# Study Guide: Designing a Minibinder Against Alcohol Dehydrogenase

The target is an alcohol dehydrogenase from Obtectomera; the sequence shown may be one domain of it.

Target sequence: MDINSMAVMEWTVKFYKYMSLANGGKGGTIINVSSIFGYRITPFIPYYHASKYAVLGFSKSMGHEKNFQKFGVRVVTLCPGLTHTNLTANPNAWEDLLDEFVEDLQSNYDWQDPSAIGDGTVEIFREGDSGSAWVVEGSRPAEKIKF

Starting binder: MSFSIAIWPQSASEDEFAEVFSKIAERFVEFLEEINDDDDELTEEEIQEKIEDFKDDLFDELSDFEDIEFGLKIQF

Backbone model:
Amino acid sequence: MDINSMAVMEWTVKFYKYMSLANGGKGGTIINVSSIFGYRITPFIPYYHASKYAVLGFSKSMGHEKNFQKFGVRVVTLCPGLTHTNLTANPNAWEDLLDEFVEDLQSNYDWQDPSAIGDGTVEIFREGDSGSAWVVEGSRPAEKIKF
Amino acid sequence: MSFSIAIWPQSASEDEFAEVFSKIAERFVEFLEEINDDDDELTEEEIQEKIEDFKDDLFDELSDFEDIEFGLKIQF
Repeated sequence: MDINSMAVMEWTVKFYKYMSLANGGKGGTIINVSSIFGYRITPFIPYYHASKYAVLGFSKSMGHEKNFQKFGVRVVTLCPGLTHTNLTANPNAWEDLLDEFVEDLQSNYDWQDPSAIGDGTVEIFREGDSGSAWVVEGSRPAEKIKF
Repeated sequence: MSFSIAIWPQSASEDEFAEVFSKIAERFVEFLEEINDDDDELTEEEIQEKIEDFKDDLFDELSDFEDIEFGLKIQF
């Protein structure tokens, strides 16, 4: 299993408990970052999909309206599309599918600059209901994902 | 890479939250663009050092917002 998703979830629980009205906190907002691959599937990157699906499902549950009403901690998920950055190296494809994966990424997705993520983060902080998830793809405005 | 921001009030308004979060997002975008401009392939240790420098600089810049605390998790 991808240790990165477990670390994010453990970190999130720690700070959620600190912020929770039930524990003497004052409430607040947590924004977790998943990916468009946290709710869309390709044949190339099963472990990456599993990791990002886990972050998304976890965040939606913690941010559920019933939890927000009770504990005062809003949890919103940002799901970026493909973004030009050296820090977000593409996951390695399984079963010798790397060349096909790279061609798919180059041909079928709208790439964006990191500024789109910054703009989208501000948008969802202002607009996002607790438990909602939002896609930022192709430098377009953040859009609420309907499940 | 995974990225999480937690912001919690001491007694801040929603406008103060939005301002702090905008600064965090803006500085994170600047950080990503700085890393993208580096011509050399960075080692895992070099990336981690840059992340810690970024977090230290960000916390110092936002220290004037005494009513707002925040945490940041960046994972590769």

Every structure and binding effect below is a computed estimate, not a measurement, and would need to be confirmed by experiment.

## 1. Position 25, helix 1

Problem: The substitution is p.Ala25Tyr. In the starting design, the binder's Ala25 sits on helix 1 against the target's Gly118 and Thr121. What does a large aromatic side chain do here?

Solution: It is predicted to boost binding by a large margin, so Tyr25 is carried forward in the current lead. Its side chain hydrogen-bonds to the backbone of target Pro114 and lies against Pro114, Ile117 and Gly118. A likely reason is that tyrosine offers both a broad greasy ring and a polar hydroxyl, where alanine offers only a methyl group.

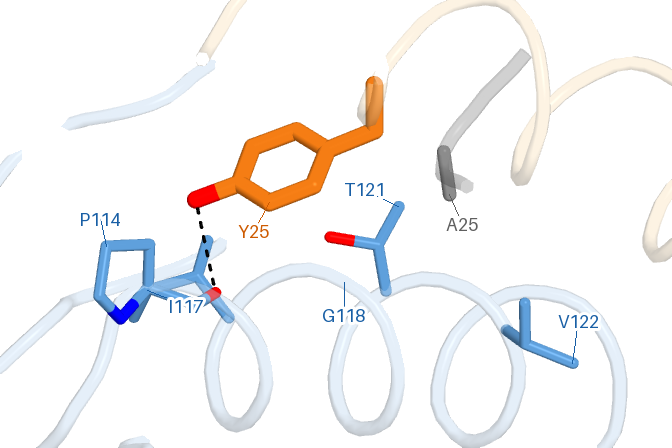
Close-up of p.Ala25Tyr, with the old side chain in gray, the new one in orange and the target's Pro114, Ile117, Gly118, Thr121 and Val122 in blue. Only one of the repeated predictions is pictured each time, with dashes for its possible hydrogen bonds; a bond that most other predictions lack is treated as absent in the text.

## 2. Positions 21, 22 and 75

Problem: Three substitutions arrive together: p.Phe21Met, p.Ser22Ala and p.Gln75Ser. In the current lead, Phe21 covers target Gly118 and Thr121, Ser22 has no steady contact, and Gln75 on strand 2 hydrogen-bonds to target Asn4 and touches Val8. Is the trio an improvement?

Solution: Predicted binding is much weaker, and the lead stays as it was. Met21 keeps only Thr121, Ser75 keeps only Asn4, and Ala22 makes faint contacts at best. The whole binder also shifts on the target. Shorter or less aromatic side chains probably cover less surface, but the three effects cannot be separated.

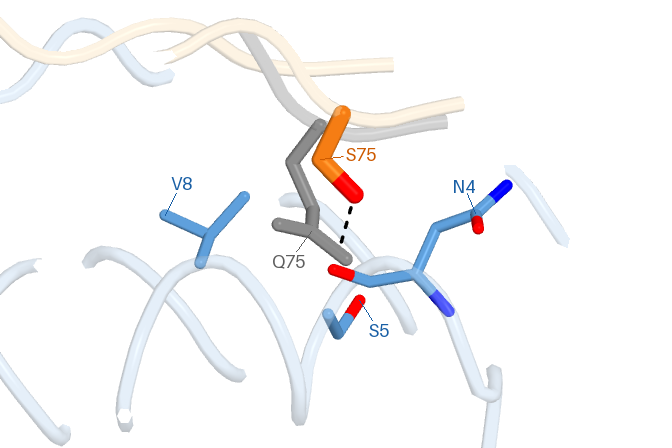
Close-up of p.Gln75Ser, with the old binder laid onto the new pose and the target's Asn4, Ser5 and Val8 drawn.

## 3. Positions 7, 17 and 40

Problem: The next design combines p.Ile7Pro, p.Phe17Ile and p.Asp40Glu. The binder's Ile7 pairs backbone to backbone with target Thr29, Phe17 rests on Val122 and Phe125, and Asp40 touches nothing steadily. How does the combination compare with the current lead?

Solution: It underperforms badly in silico and is not kept. The model finds no reliable placement for the variant, so there are no new contacts to read. Proline is a poor fit for a paired strand, which may be part of the trouble, though the test does not isolate it.

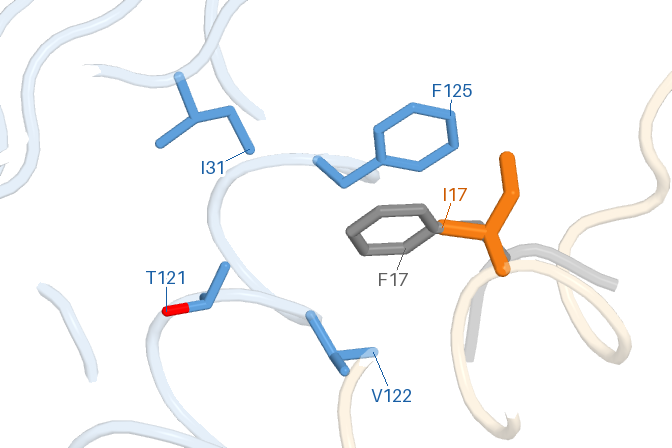
Close-up of p.Phe17Ile, with the variant laid onto the earlier design's pose and the target's Ile31, Thr121, Val122 and Phe125 drawn.

## 4. Positions 5, 9 and 33

Problem: Consider p.Ile5Met, p.Pro9Glu and p.Glu33Ser together. Ile5 pairs with the backbone of target Ile31, Pro9 lies on Lys26, and Glu33 only grazes Asn86. What happens to predicted affinity?

Solution: It falls steeply, and the lead is unchanged. Met5 loses the backbone pairing and merely brushes Ile31 and Asn32, Glu9 moves over to Phe125, and Ser33 still only grazes Asn86. The pose shifts too. Flexible methionine may hold the strand less well than branched isoleucine, but the blame cannot be assigned to one substitution.

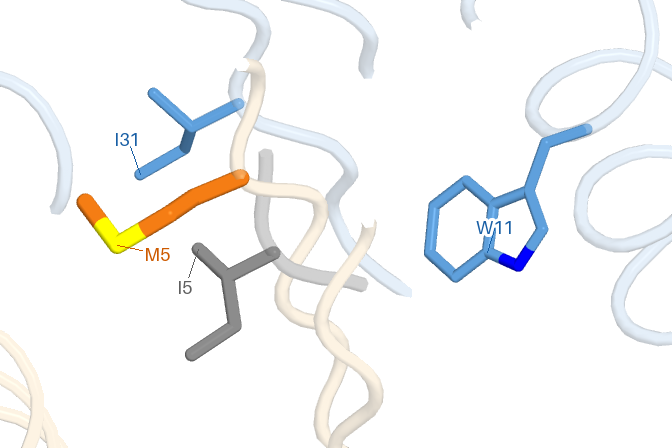
Close-up of p.Ile5Met, with the target's Trp11 and Ile31 drawn.

## 5. Position 3, strand 1

Problem: The single substitution p.Phe3Leu swaps one greasy side chain for another. Phe3 of the binder lies against target Val33. Does the ring matter?

Solution: The model suggests it does: the change is predicted to be strongly harmful, and Phe3 stays. Leu3 still touches Val33 and even pairs with its backbone, but nearby contacts disappear, including those of Ser2 with Val33 and Pro9 with Lys26. Leucine's smaller, non-aromatic side chain probably fills this spot less well.

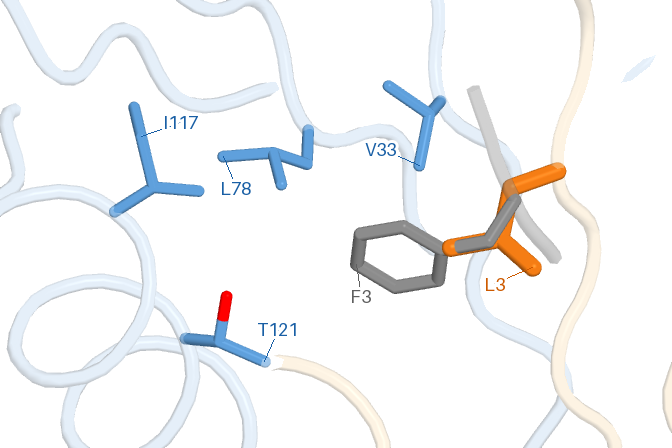
Close-up of p.Phe3Leu, with the target's Val33, Leu78, Ile117 and Thr121 drawn.

## 6. Position 5, strand 1

Problem: Now p.Ile5Val is tried alone. Ile5 pairs with the backbone of target Ile31, and valine is just one carbon smaller. How much can that carbon count?

Solution: A good deal, by this estimate: predicted binding is far weaker, and Ile5 remains. Val5 keeps the backbone pairing, while the neighboring Ala6 loses its contact with target Met19. The lost bulk is a plausible cause, although so large a drop is more than these contacts explain.

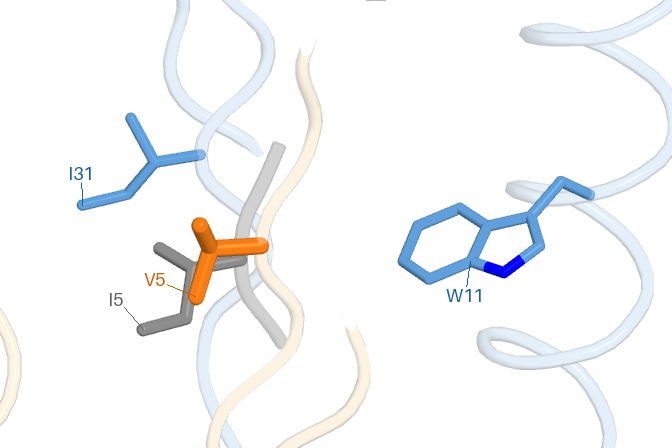
Close-up of p.Ile5Val, with the target's Trp11 and Ile31 drawn.

## 7. Position 22, helix 1

Problem: p.Ser22Ala, seen earlier in a group, is now tested by itself. Ser22 has no steady contact with the target. Is the position free to change?

Solution: Apparently not, since the substitution is predicted to diminish binding greatly; the lead keeps Ser22. Ala22 touches nothing steadily either. Elsewhere, Gln10 loses a side-chain hydrogen bond to the backbone of target Gly28, and Glu14 loses its contact with Phe125. The contacts at position 22 itself do not explain the result.

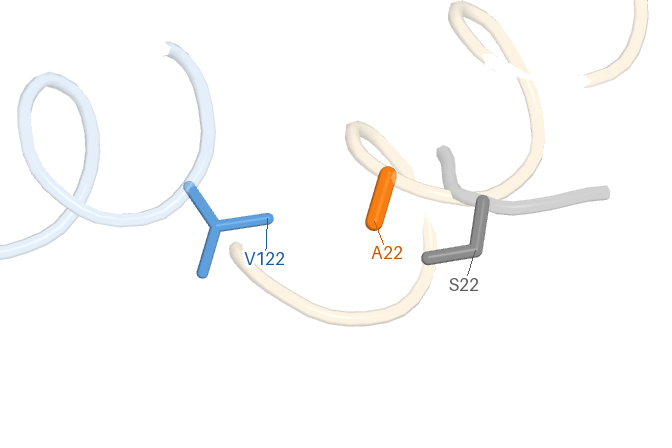
Close-up of p.Ser22Ala, with the target's Val122 drawn.

## 8. Positions 12, 18 and 73

Problem: This design joins p.Ala12Val, p.Ala18Ile and p.Lys73Arg. Ala12 only skims target Phe125, Ala18 sits on Val122, and Lys73 on strand 2 lies against Ala7 and Trp11. What is the net effect?

Solution: The trio outperforms the current lead in silico, and all three substitutions are carried forward. Val12 and Ile18 keep the same partners, while Arg73 now meets Val8 and Trp11. Phe3 also gains target Ile117, though Gln10 loses its contacts with Gly28. Extra greasy bulk beside Val122 may help, but no single change can claim the gain.

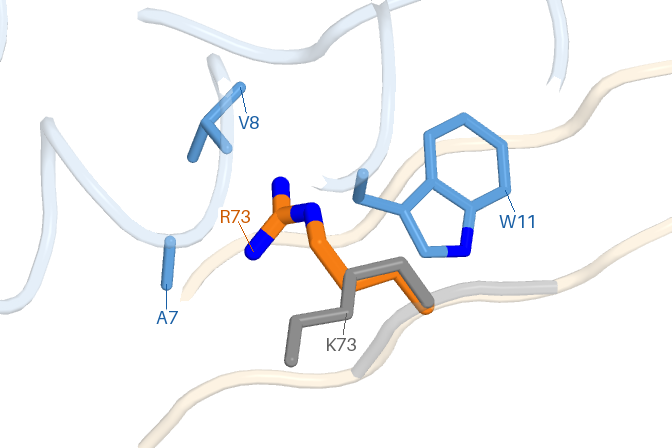
Close-up of p.Lys73Arg, with the target's Ala7, Val8 and Trp11 drawn.

## 9. Position 5 in the updated lead

Problem: p.Ile5Val returns, this time on the new background. Ile5 both pairs with the backbone of target Ile31 and touches its side chain. Does the changed context alter the answer?

Solution: Predicted affinity still falls, though less drastically than before, and Ile5 is retained. Val5 preserves both contacts with Ile31, but Phe3 loses Ile117. As before, the smaller side chain probably fills the space a little less completely.

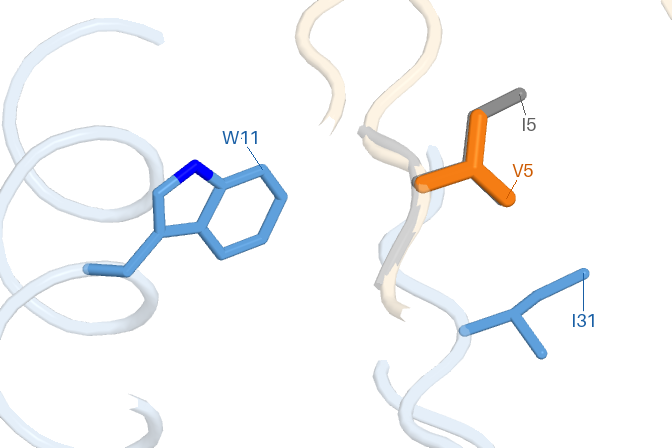
Close-up of p.Ile5Val in the updated lead, with the target's Trp11 and Ile31 drawn.

## 10. Position 11, loop

Problem: p.Ser11Ala removes a hydroxyl from a loop residue that has no steady contact with the target. Does it make a difference?

Solution: The substitution is predicted to be very harmful, so Ser11 stays. Ala11 is equally free of contacts, and the one recorded loss is between the binder's Phe17 and target Thr121. That does not account for the size of the drop; serine may matter within the binder itself, but this is a guess.

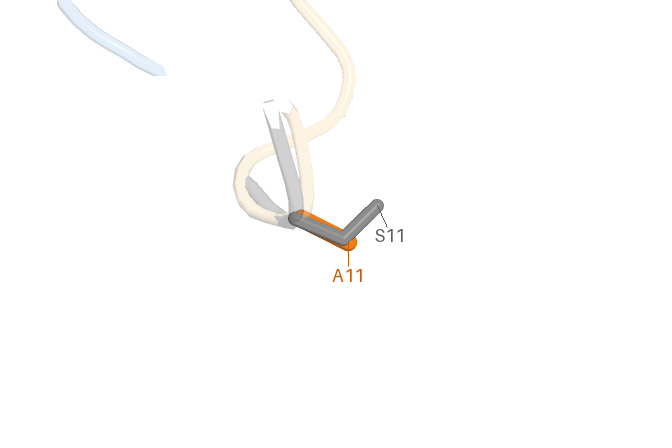
Close-up of p.Ser11Ala, where no target residue is close enough to be drawn.

## 11. Position 71, strand 2

Problem: p.Gly71Phe puts a large ring where the binder has no side chain at all. Gly71 passes close to target Trp11 and Phe15 with only marginal contact. Can the interface use the ring?

Solution: Predicted binding is far weaker, and the glycine is kept. No trustworthy pose emerges for the variant, so its contacts cannot be described. The likeliest explanation is size: there may be no room for a phenylalanine so close to two aromatic residues.

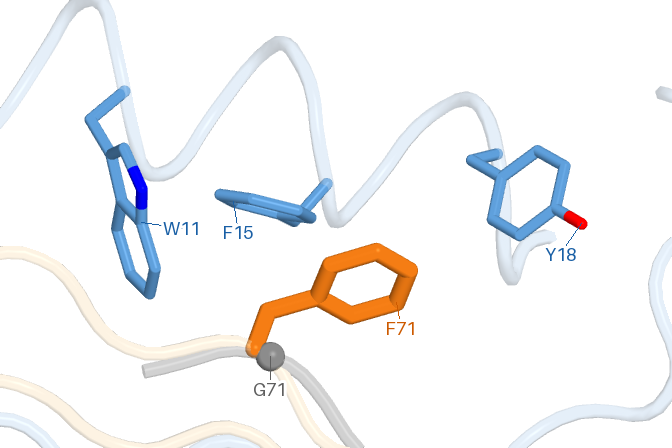
Close-up of p.Gly71Phe, with the target's Trp11, Phe15 and Tyr18 drawn.

## 12. Position 76, the chain's end

Problem: p.Phe76Gln trades an aromatic residue for a polar one at the last position. In the current lead, Phe76 makes no steady contact with the target. What is the effect?

Solution: It is predicted to be helpful, and Gln76 joins the lead. The new residue touches nothing steadily, but Met1 now pairs with the backbone of target Leu87, and Phe28 and Leu32 reach the same leucine. Phe3 gives up Ile117. A polar side chain probably suits an unused, exposed end better than a greasy ring does.

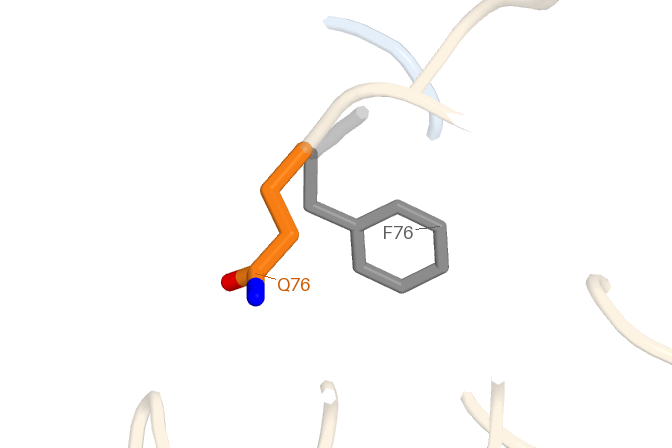
Close-up of p.Phe76Gln, where no target residue is close enough to be drawn.

## 13. Position 2, strand 1

Problem: p.Ser2Asn introduces a larger polar side chain. Ser2 rests against target Val33. Is the extra hydrogen-bonding ability useful?

Solution: Not according to the model, which predicts a large loss of binding; Ser2 stays. Asn2 does gain a hydrogen bond to target Lys52 and a contact with Val8. However, it leaves Val33, and the pairings of Met1 with Leu87 and Gln10 with Lys26 vanish. The bulkier residue probably disturbs its neighbors more than its new bond repays.

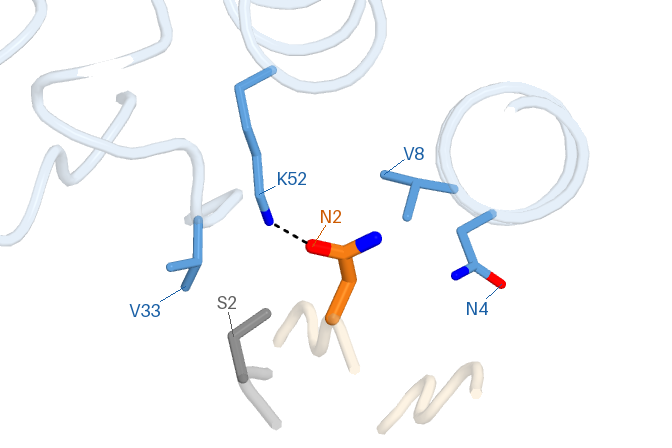
Close-up of p.Ser2Asn, with the target's Asn4, Val8, Val33 and Lys52 drawn.

## 14. Position 72, strand 2

Problem: p.Leu72Lys replaces a greasy side chain with a charged one. Leu72 has only slight contact with target Trp11. Is the position tolerant?

Solution: The variant underperforms by a wide margin in silico, and Leu72 remains. The model offers no dependable pose, leaving no new contacts to compare. A positive charge is probably unwelcome where a greasy side chain sat.

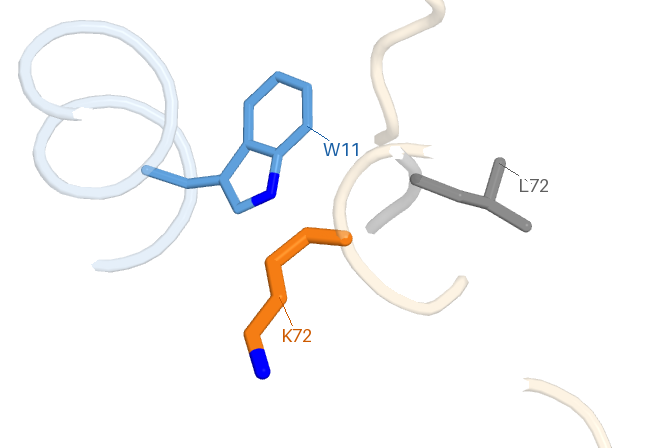
Close-up of p.Leu72Lys, with the variant laid onto the earlier design's pose and the target's Trp11 drawn.

## 15. Positions 2, 17 and 21

Problem: Here p.Ser2Asn comes with p.Phe17Leu and p.Phe21Met. Ser2 lies on target Val33, Phe17 on Thr121, Val122 and Phe125, and Phe21 on Gly118 and Thr121. How does the set perform?

Solution: Predicted affinity drops sharply, and none of the three is adopted. Asn2 hydrogen-bonds to Ser51 and Lys52, but Leu17 loses Thr121 and Met21 loses Gly118. Losing two aromatic rings may reduce coverage of the target's helix, although p.Ser2Asn was already unfavorable alone.

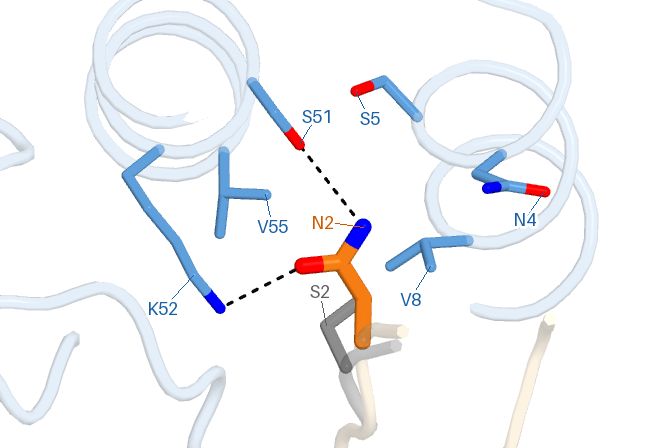
Close-up of p.Ser2Asn, with the old binder laid onto the new pose and the target's Asn4, Ser5, Val8, Ser51, Lys52 and Val55 drawn.

## 16. Positions 5, 6 and 75

Problem: This design unites p.Ile5Val, p.Ala6Val and p.Gln75Ser. Ile5 pairs with target Ile31, Ala6 nestles among Trp11, Phe15 and Met19, and Gln75 touches Val8. What does the model make of it?

Solution: It predicts much weaker binding, and the lead is unchanged. No pose is reliable enough to give new contacts. Valine may be too bulky for the small space Ala6 occupies, but p.Ile5Val is unfavorable by itself and the shares cannot be divided.

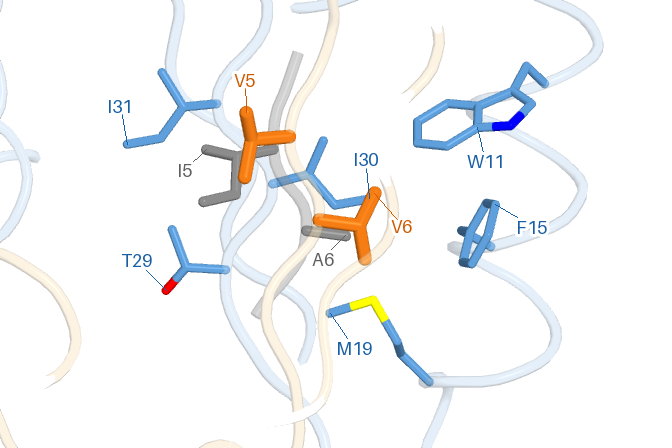
Close-up of p.Ala6Val and p.Ile5Val, with the target's Trp11, Phe15, Met19, Thr29, Ile30 and Ile31 drawn.

## 17. Positions 13, 17 and 25

Problem: The substitutions are p.Ser13Phe, p.Phe17Trp and p.Tyr25Leu. Ser13 grazes target Phe125, Phe17 covers Thr121, Val122 and Phe125, and Tyr25 hydrogen-bonds to the Pro114 backbone. Can this rearrangement compete?

Solution: It is predicted to diminish binding, so the lead holds. The pose moves: Phe13 has no steady contact, Trp17 meets Thr29 and Phe125, and Leu25 touches Gly118, Thr121 and Val122. Leucine cannot replace tyrosine's side-chain hydrogen bond, a probable contributor among three changes.

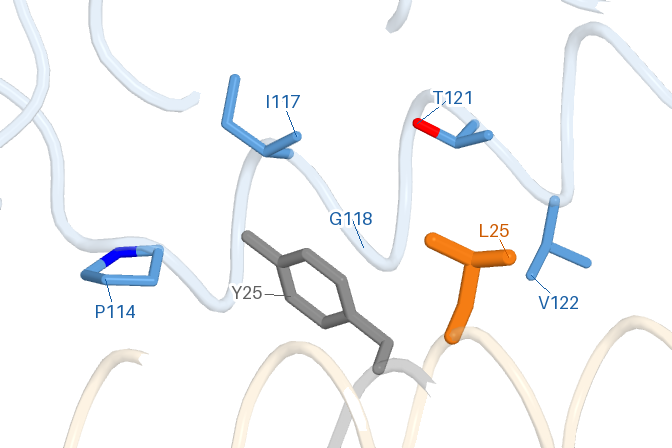
Close-up of p.Tyr25Leu, with the target's Pro114, Ile117, Gly118, Thr121 and Val122 drawn.

## 18. Position 73, strand 2

Problem: p.Arg73Trp exchanges a long charged side chain for a large aromatic one. Arg73 lies along target Ala7, Val8 and Trp11. Which does the surface prefer?

Solution: Predicted binding is weaker with tryptophan, and Arg73 stays. Trp73 touches the same three residues, so the local contacts do not explain the result. Farther away, Met1 and Phe28 lose Leu87 and Phe3 loses Val33, perhaps because the rigid, bulky ring nudges the binder.

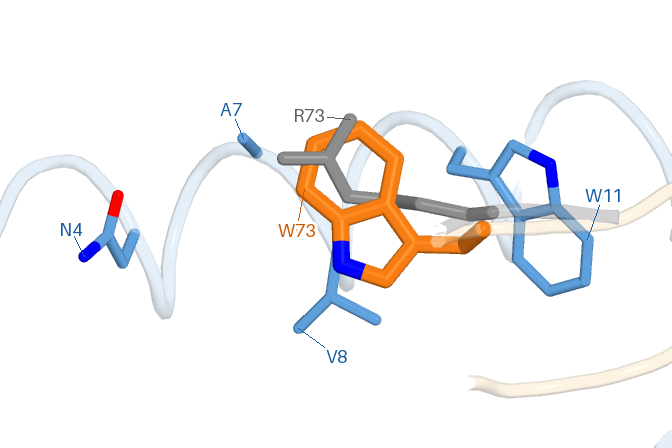
Close-up of p.Arg73Trp, with the target's Asn4, Ala7, Val8 and Trp11 drawn.

## 19. Position 29, helix 1

Problem: p.Val29Leu adds one carbon to a greasy side chain resting on target Pro114. Does the added reach change anything?

Solution: The substitution is predicted to be essentially harmless, with no clear gain, so Val29 is kept. Leu29 still rests on Pro114, while Met1, Phe28 and Leu32 lose their contacts with Leu87. Both side chains are greasy and similar in size, which probably explains the near tie.

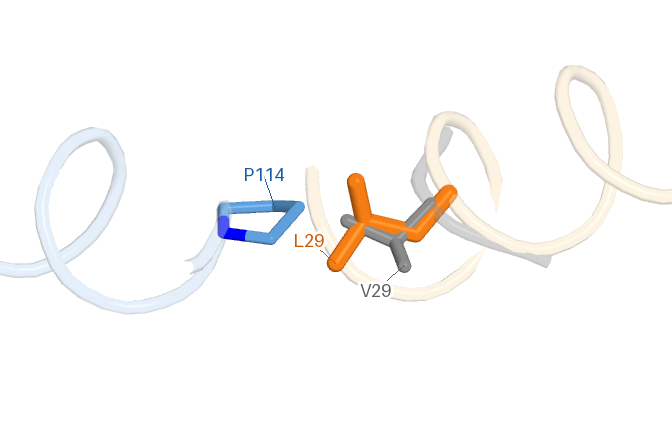
Close-up of p.Val29Leu, with the target's Pro114 drawn.

## The best design

The overall best is the lead from design 12, carrying p.Ala12Val, p.Ala18Ile, p.Ala25Tyr, p.Lys73Arg and p.Phe76Gln. Its predicted binding is far stronger than that of the starting design.

Final binder: MSFSIAIWPQSVSEDEFIEVFSKIYERFVEFLEEINDDDDELTEEEIQEKIEDFKDDLFDELSDFEDIEFGLRIQQ

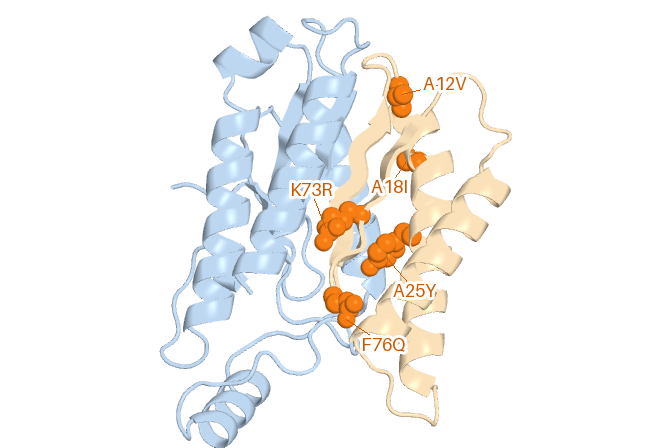
The whole final complex, with the target in pale blue, the binder in pale orange and the side chains that differ from the start shown as orange spheres.

## What this target wants from a binder

The predictions favor a strand that pairs with the target's Thr29 and Ile31, flanked by a helix lying over Pro114 to Phe125.

On the strand, they favor Ile5 over valine in both single tests, Phe3 over leucine, and small Ser2 over asparagine. Ala6 fits among Trp11, Phe15 and Met19; enlarging it was tried only in a losing group. Proline at position 7 also failed only in company.

On the helix, Tyr25 is the clearest gain, combining greasy contact with a hydrogen bond at Pro114. Phe17 and Phe21 cover the target's helix, and every group that replaced them lost, though none isolates either. Position 29 accepts valine or leucine.

On strand 2, the model favors Gly71 without a side chain, greasy Leu72, and Arg73 over tryptophan. Whether arginine itself beats lysine is unresolved.

Avoid bulk at position 71, charge at position 72 and an idle aromatic at the chain's end. Finally, do not assume that residues without contacts are free to change: replacing Ser11 or Ser22 with alanine is predicted to be costly, for reasons the contacts do not show.